Mutating a helical minibinder against an AAA+ ATPase domain-containing protein

The starting design is a three-helix minibinder of 71 residues that rests mainly with its first and third helices against the target, an AAA+ ATPase domain-containing protein from the Terrabacteria group. All structures and binding outcomes here are computational estimates, and none has been measured.

Target sequence: MKTAKILLTGPPGIGKTTVTKRLASLLGEQARGFYTEERREGGRRVGFVAITLKGKKAILAHIDFPSPLKVGRYRVNPKGLDEALEELEEALTEGGKILLVDEIGKMELLIPRFREVIEKVLSSPWPVVATVPARPIPYAEEVKKRPGFTLIEVNRANRDLLPSKLLALLTGLSGPEKQGR

Starting binder: DFDRARARYVEAGLDLLEGDAATFERNLRRLERAVRELARVADRLGMSPAFKRLVRRIARAWTRSARERLQ

Modelled complex:
């Protein structure tokens, strides 16, 4: 039985997180994982928060976080994905869930446990929707090349329809097959 | 066509899931109409009865989730 493995790519701000959140809402209890949101103060982006689908939140990165782990101006919280990774590992043990990961990015990959858990997610028999940044990251570029992974670029033309398309792929709300080609 | 009917069905689902108590009944009626339209399109296309059962099962789950959230 083939299981959907989908990577959403695109630049910052194009809507990858919004698509992920809308898909999570549509899937309800069938989905597990996390998404990330920017944290802004006075219109300036100062950090990122990781939010699990079960609703737990933690600082992933902040300009003032007391950590030696750094990506650009942001200091990465080495514990910022603890709840997200626990939720993903629990889902892998339970089975039967659709796994959502936003994002396989530079900050997340500084946390060593993240890569370990994401390898289990990506190689699991369960459906996965993960976001990846447009800028190349060696690990994410390698994942894009794995057999069985479908890469979808998020853009202004498709982002409003992507939650519907992804739901169809994940739940079988597909239209009739095309004839003859 | 099918893609538009599915898109309206999903949009109605999201409106119900994200709506408040004041809009719940209106959103539920919109979802019920979208289910009927998608089912009619599926019938015209000769799709399996299993597809319509799936559509209705998902809509019931959305409705249940929205009710529980608003209680």
């Amino acid at each position: 039985m083939k299981t959907a493995k989908i990577l959403l790519t695109g630049p910052p701000g194009i809507g990858k997180t919004t698509v992920t959140k809308r898909l999570a809402s549509l899937l309800g209890e069938q989905a597990r994982g996390f998404y990330t949101e920017e944290r802004r103060e006075g219109g300036r982006r100062v950090g990122f928060v990781a939010i699990t689908l079960k609703g737990k939140k933690a600082i992933l990165a902040h300009i003032d976080f007391p950590s030696p782990l750094k990506v650009g101006r942001y200091r990465v919280n080495p514990k910022g994905l603890d709840e997200a990774l626990e939720e993903l590992e629990e889902a892998l043990t339970e089975g039967g869930k659709i796994l959502l990961v936003d994002e396989i990015g530079k900050m997340e990959l500084l946390i060593p446990r993240f890569r370990e858990v994401i390898e289990k997610v990506l190689s699991s028999p369960w459906p996965v929707v993960a976001t990846v940044p447009a800028r190349p990251i060696p690990y994410a570029e390698e994942v894009k090349k794995r057999p069985g992974f479908t890469l979808i670029e998020v853009n202004r033309a498709n982002r409003d329809l992507l939650p519907s398309k992804l739901l169809a792929l994940l739940t079988g709300l597909s239209g009739p097959e095309k004839q003859g080609r | 066509d099918f893609d538009r009917a599915r898109a309206r069905y999903v949009e109605a689902g999201l409106d119900l899931l994200e709506g408040d108590a004041a809009t719940f009944e209106r959103n539920l009626r919109r979802l019920e109409r979208a289910v009927r339209e998608l089912a009619r399109v599926a019938d015209r296309l000769g799709m399996s009865p299993a597809f319509k059962r799936l559509v209705r099962r998902i809509a019931r789950a959305w409705t249940r989730s929205a009710r529980e959230r608003l209680q």

The binder covers two neighbouring patches. Its Val10, Leu14, Leu17 and Trp62 gather around Leu26 on a target helix, while its Arg6, Phe51, Leu54 and Ile58 surround Leu173 in a target loop. Further along that loop, binder Phe2, Leu45 and Met47 cover the stretch from Ser174 to Pro176.

1. This design has tryptophan in place of Phe2, a helix 1 residue lying against target Ser174 and Gly175. With this mutation, the predicted association seems to deteriorate. Trp2 reaches only Ser174, and binder Arg6 loses its hydrogen bond to the target's Leu173 backbone, so the larger ring may disturb how the loop sits.

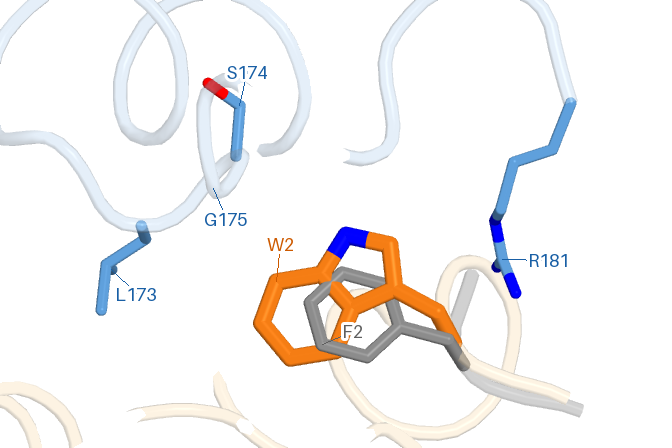
Tryptophan (orange) in place of Phe2 (gray), with target Leu173, Ser174, Gly175 and Arg181 in blue. Only one of the repeated predictions is pictured each time, with dashes for its possible hydrogen bonds; a bond that most other predictions lack is treated as absent in the text.

2. Tryptophan goes in place of Phe51, which meets target Leu173 from helix 3. Predicted affinity falls sharply relative to the running best, still the starting design. No reliable bound arrangement emerges, perhaps because the space beside Leu173 cannot take an indole ring.

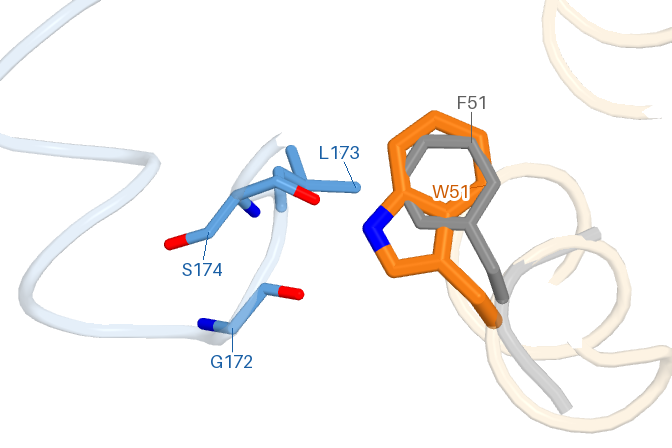
Tryptophan in place of Phe51, overlaid on the earlier pose beside target Gly172, Leu173 and Ser174.

3. Isoleucine goes in place of Leu17, a helix 1 contact of target Leu26. Predicted binding suffers badly, and the binder cannot be placed with confidence. The two residues are similar in size and hydrophobicity, so shape is the likely issue: isoleucine branches closer to the backbone and suits helices less well.

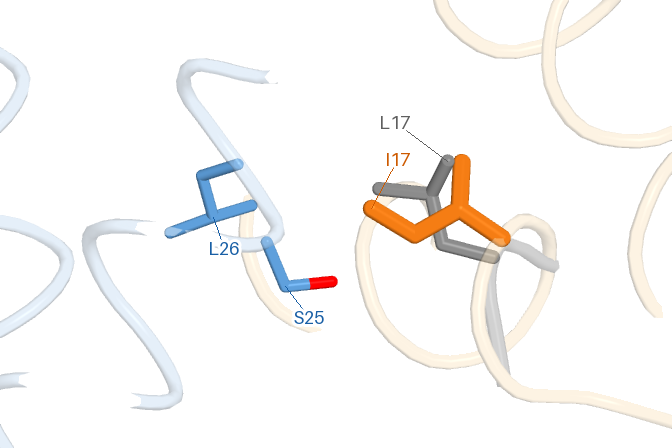
Isoleucine in place of Leu17, overlaid on the earlier pose beside target Ser25 and Leu26.

4. This design has phenylalanine in place of Trp62, which sits on helix 3 against target Leu26 and Leu167 and hydrogen-bonds to the Leu26 backbone. With it, the modelled association seems to deteriorate greatly. The complex is left uncertain, plausibly because phenylalanine covers less surface and has no ring NH to donate.

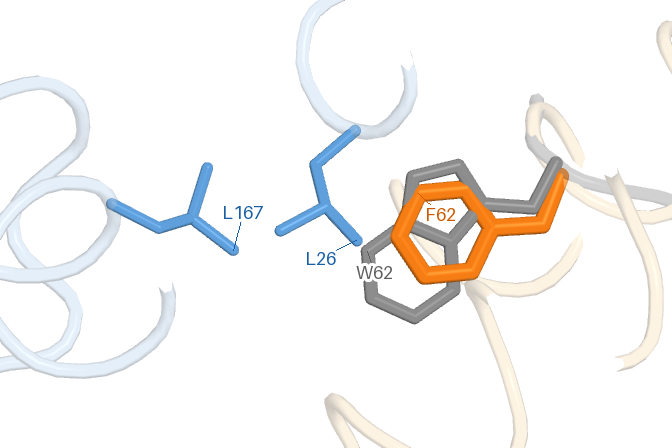
Phenylalanine in place of Trp62, overlaid on the earlier pose beside target Leu26 and Leu167.

5. Glutamine goes in place of Ala7, which only grazes target Leu161 and Ser164 from helix 1. Predicted affinity increases relative to the running best, and Gln7 is carried forward. It lies against Leu161, so the longer side chain probably spans a gap that alanine leaves open.

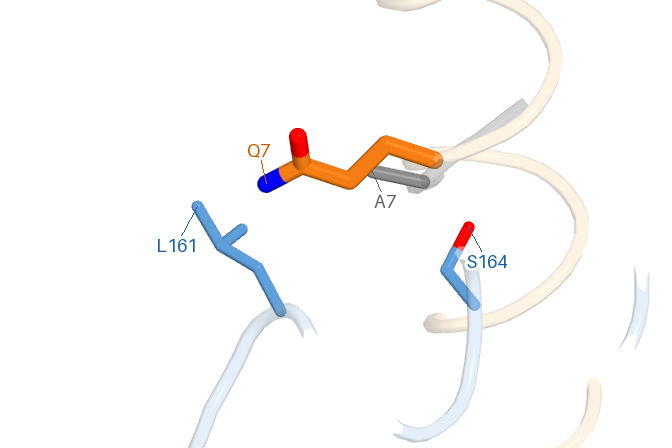
Glutamine in place of Ala7, with target Leu161 and Ser164.

6. This design combines isoleucine in place of Phe2, arginine in place of Val10 and threonine in place of Ile58. On the target, the phenylalanine touches Ser174 and Gly175, the valine Leu26 and Ser164, and the old isoleucine Leu173. Computed binding suffers heavily, with no dependable pose. A charge beside Leu26 and a hydroxyl beside Leu173 could both be costly, but the effects cannot be separated.

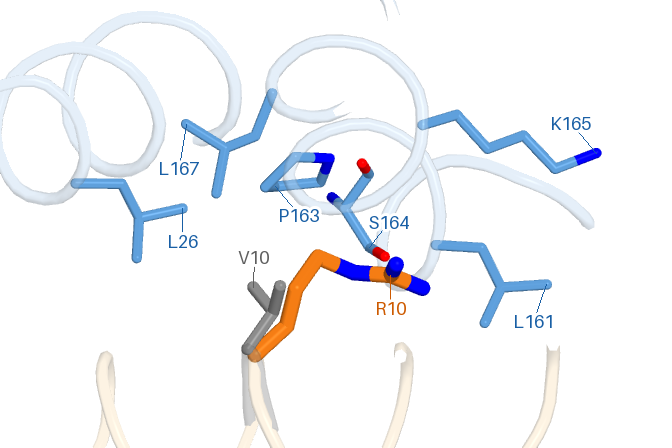
Arginine in place of Val10, overlaid on the earlier pose near target Leu26, Ser164 and Leu167.

7. Glutamate goes in place of Ser65, a helix 3 residue with no consistent target contact. With this mutation, the predicted association seems to deteriorate severely. Glu65 forms a salt bridge with target Arg22, but the binder sits differently, suggesting that the charge pair comes at the expense of the earlier fit.

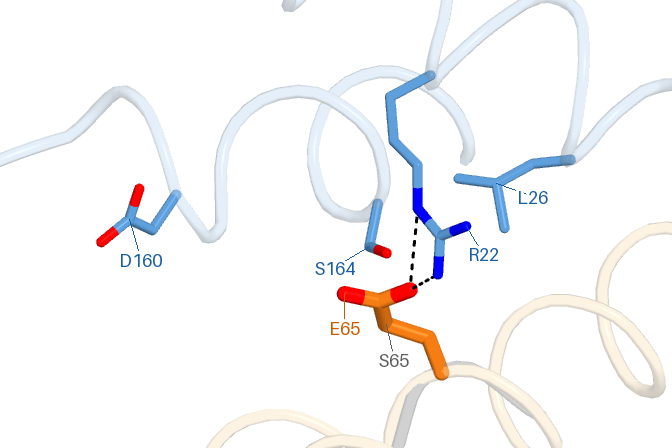
Glutamate in place of Ser65, with the old binder overlaid on the new pose near target Arg22, Leu26, Asp160 and Ser164.

8. Phenylalanine goes in place of Tyr9, which just brushes target Leu173 from helix 1. Predicted affinity roughly matches the running best, which keeps its tyrosine. Phe9 does settle against Leu173, but the closer contact apparently adds little, and the hydroxyl seems dispensable.

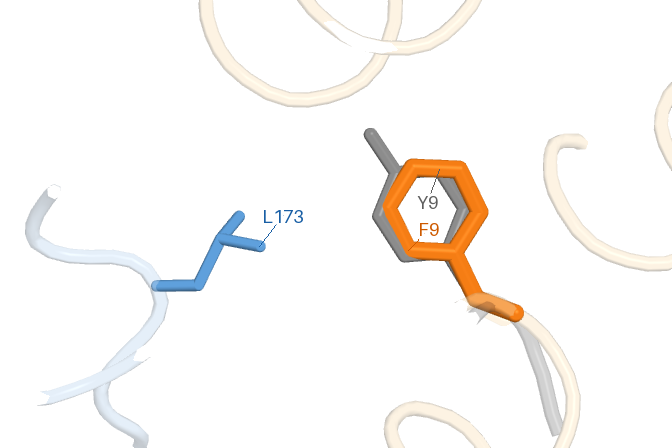
Phenylalanine in place of Tyr9, with target Leu173.

9. Lysine goes in place of Tyr9, at the same glancing contact with target Leu173. Predicted binding suffers greatly, and no convincing complex forms. Since phenylalanine is tolerated, the ring may support the binder's fold or the edge of the hydrophobic patch in a way that a flexible, charged chain cannot.

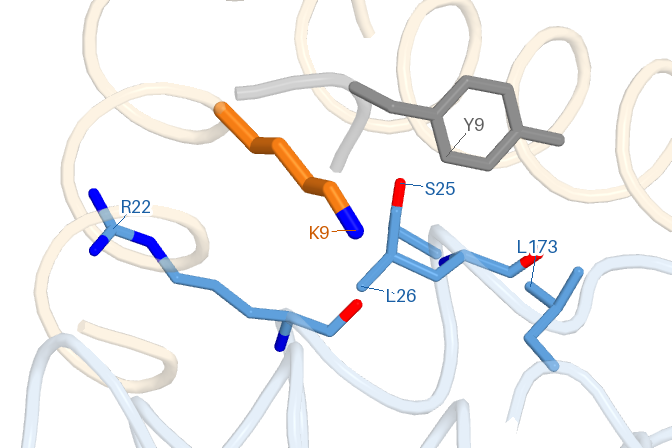
Lysine in place of Tyr9, overlaid on the earlier pose near target Arg22, Ser25, Leu26 and Leu173.

10. This design has tyrosine in place of Trp62, the residue spanning target Leu26 and Leu167. With it, the computed association seems to deteriorate sharply, leaving the pose unresolved. Tyrosine can donate a hydrogen bond yet shares phenylalanine's outcome, which suggests that the indole's size or the exact position of its NH matters.

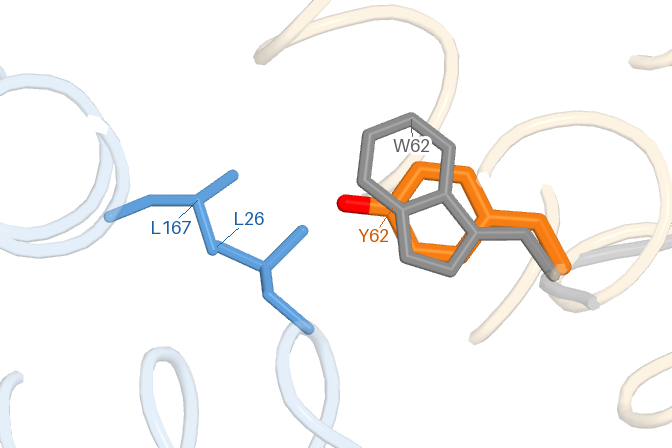
Tyrosine in place of Trp62, overlaid on the earlier pose beside target Leu26 and Leu167.

11. Arginine goes in place of Glu18, a helix 1 residue that forms a salt bridge with target Arg22 in the running best. Expected affinity drops far below that design's. There is no trustworthy pose to inspect, but turning an attractive pair into two neighbouring positive charges is a likely cause.

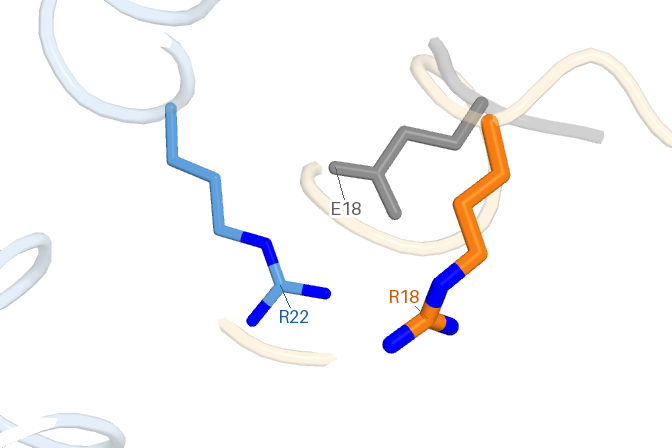
Arginine in place of Glu18, overlaid on the earlier pose beside target Arg22.

12. This design has valine in place of Arg6, valine in place of Glu18 and histidine in place of Phe51. Arg6 touches target Ala168 and Leu173 and bonds to the latter's backbone, Glu18 pairs with target Arg22, and Phe51 rests on Leu173. Predicted binding suffers badly. His51 keeps the Leu173 contact and adds a backbone hydrogen bond, but Val6 hardly reaches Leu173, Val18 has no lasting contact, and binder Leu17 parts from target Ser25. Together, the losses probably outweigh the new bond.

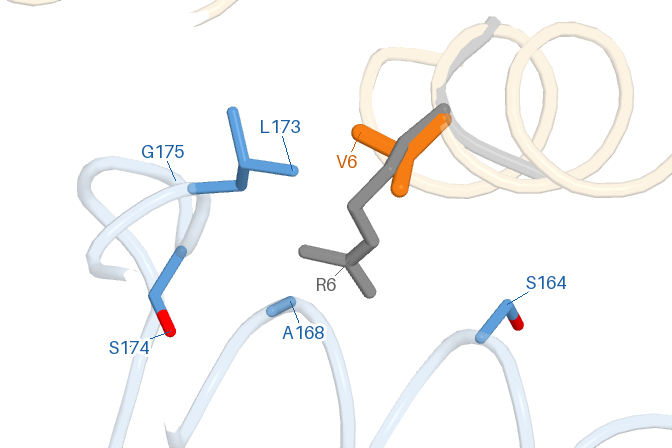
Valine in place of Arg6, near target Ser164, Ala168 and Leu173.

13. Tryptophan again goes in place of Phe51, against target Leu173, now in a binder carrying Gln7. With it, the predicted association seems to deteriorate greatly. Once more the binder has no reliable placement, consistent with limited room at this position.

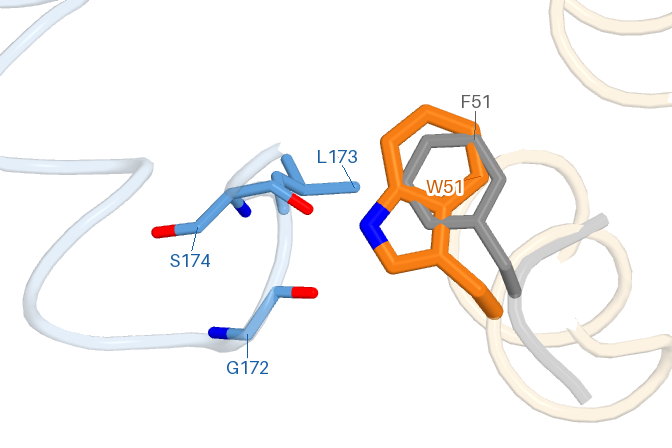
Tryptophan in place of Phe51, overlaid on the earlier pose near target Gly172, Leu173 and Ser174.

14. This design combines arginine in place of Leu14, lysine in place of Phe51 and tyrosine in place of Trp62. On the target, the leucine contacts Arg22 and Leu26, the phenylalanine Leu173, and the tryptophan Leu26 and Leu167. Modelled affinity decreases steeply relative to the running best, without a credible pose. Tyr62 alone causes a large loss in design 10, so any added cost of the two charges is unknown.

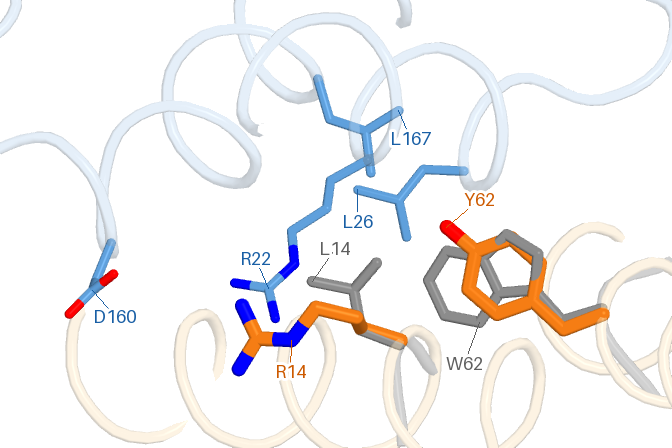
Tyrosine in place of Trp62 and arginine in place of Leu14, overlaid on the earlier pose near target Arg22, Leu26 and Leu167.

15. Asparagine goes in place of Arg6, arginine in place of Gln7, and glutamine in place of Leu45 on helix 2. On the target, the old arginine engages Ala168 and Leu173, the old glutamine Leu161, and the leucine Pro176. Computed binding suffers severely, and the bound arrangement is unclear. Lost reach at binder position 6 and lost hydrophobicity at 45 may contribute, though no single mutation can be blamed.

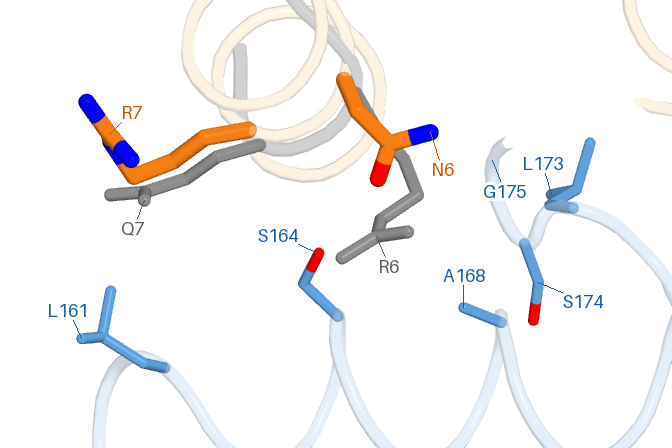
Asparagine in place of Arg6 and arginine in place of Gln7, overlaid on the earlier pose near target Leu161, Ala168 and Leu173.

16. Arginine goes in place of Ala61, a helix 3 residue that makes no regular contact with the target. With this mutation, the predicted association seems to improve, and Arg61 joins Gln7 in the running best. It hydrogen-bonds to the backbone of target Leu26, probably reinforcing the patch held by its neighbour Trp62.

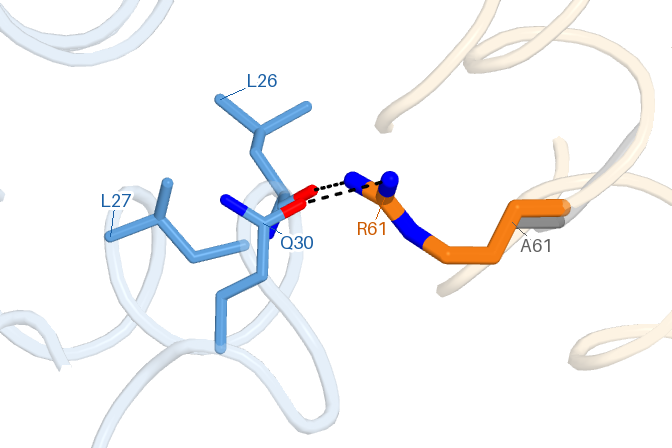
Arginine in place of Ala61, with target Leu26, Leu27 and Gln30.

17. Glutamate again goes in place of Ser65, which still has no stable target contact in the binder carrying Arg61. Predicted affinity falls far below the running best. No pose is reliable this time, so contacts cannot explain the loss.

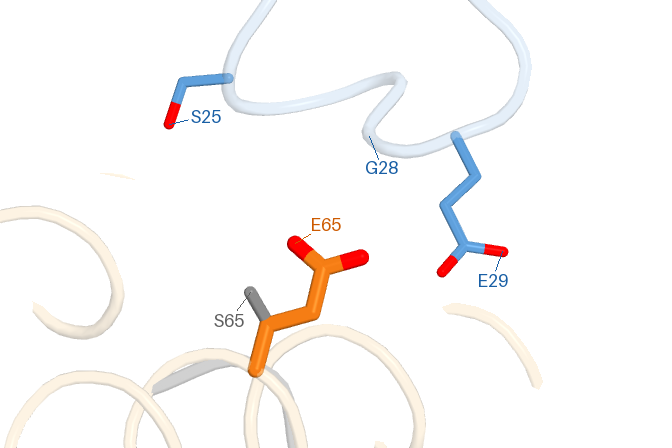
Glutamate in place of Ser65, overlaid on the earlier pose beside target Ser25, Gly28 and Glu29.

18. This design has glutamate in place of Ala39 on helix 2, arginine in place of Leu54 on helix 3, and glutamate in place of Ser65. Of the old residues, only Leu54 steadily touches the target, at Gly172 and Leu173. Predicted binding improves, and all three mutations are kept. Arg54 gives up Leu173 but lies against Gly172 and hydrogen-bonds to its backbone. Glu39 has no consistent contact, and Glu65 only skims target Ser25, Gly28 and Glu29. The new bond may help, but no design isolates it, and the contacts do not explain why Glu65 is tolerated in this combination.

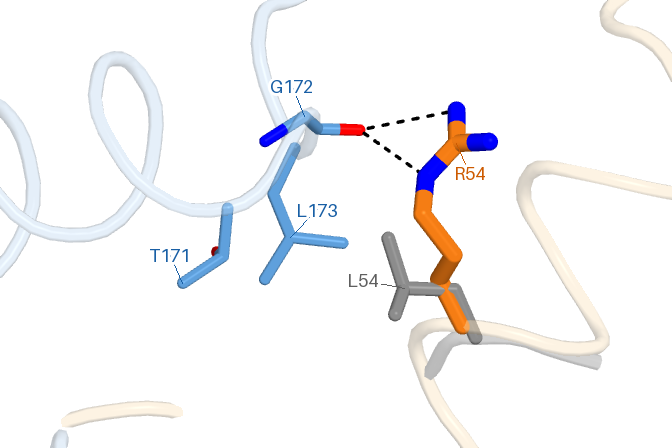
Arginine in place of Leu54, with target Thr171, Gly172 and Leu173.

Design 18 is the best overall, carrying Gln7, Glu39, Arg54, Arg61 and Glu65. It is predicted to bind far better than the starting design, and its interface is modelled with confidence.

Final binder: DFDRARQRYVEAGLDLLEGDAATFERNLRRLERAVRELERVADRLGMSPAFKRRVRRIARRWTREARERLQ

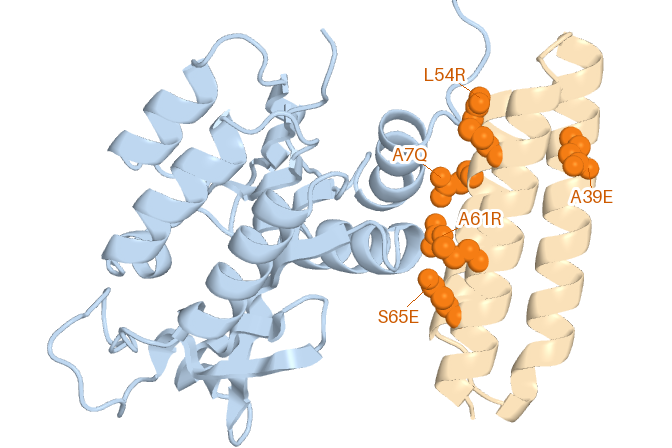
The final complex, with the target pale blue, the binder pale orange and the side chains that differ from the start as orange spheres.

The predictions favor a binder that fits hydrophobic side chains closely around target Leu26 and Leu173. At Leu26, that means tryptophan at binder position 62 and leucine at 17, alongside Val10 and Leu14. At Leu173, it means phenylalanine at 51 and either tyrosine or phenylalanine at 9, alongside Ile58 and Arg6. Binder Phe2, Leu45 and Met47 cover the adjoining loop. The evidence is thinner for positions 6, 10, 14, 45 and 58, which change only in combinations, and Met47 is never varied.

Around those patches, the predictions favor long polar side chains that reach the target's backbone. In the final model, binder Gln7 bonds to target Asp160 while resting on Leu161, and binder Arg61 bonds to target Leu26 and Leu27. Binder Arg54 does the same at target Gly172, though it is favored only as part of a set with Glu39 and Glu65.

The predictions argue against tryptophan at binder positions 2 and 51, smaller rings at 62, isoleucine at 17, lysine at 9 and glutamate at 65 as a lone mutation. They also prefer glutamate to arginine at 18, near target Arg22, although that salt bridge is not among the final model's main contacts. Even conservative swaps within the hydrophobic patches can be costly, whereas both single mutations that improve predicted binding lengthen an alanine that has little or no contact with the target.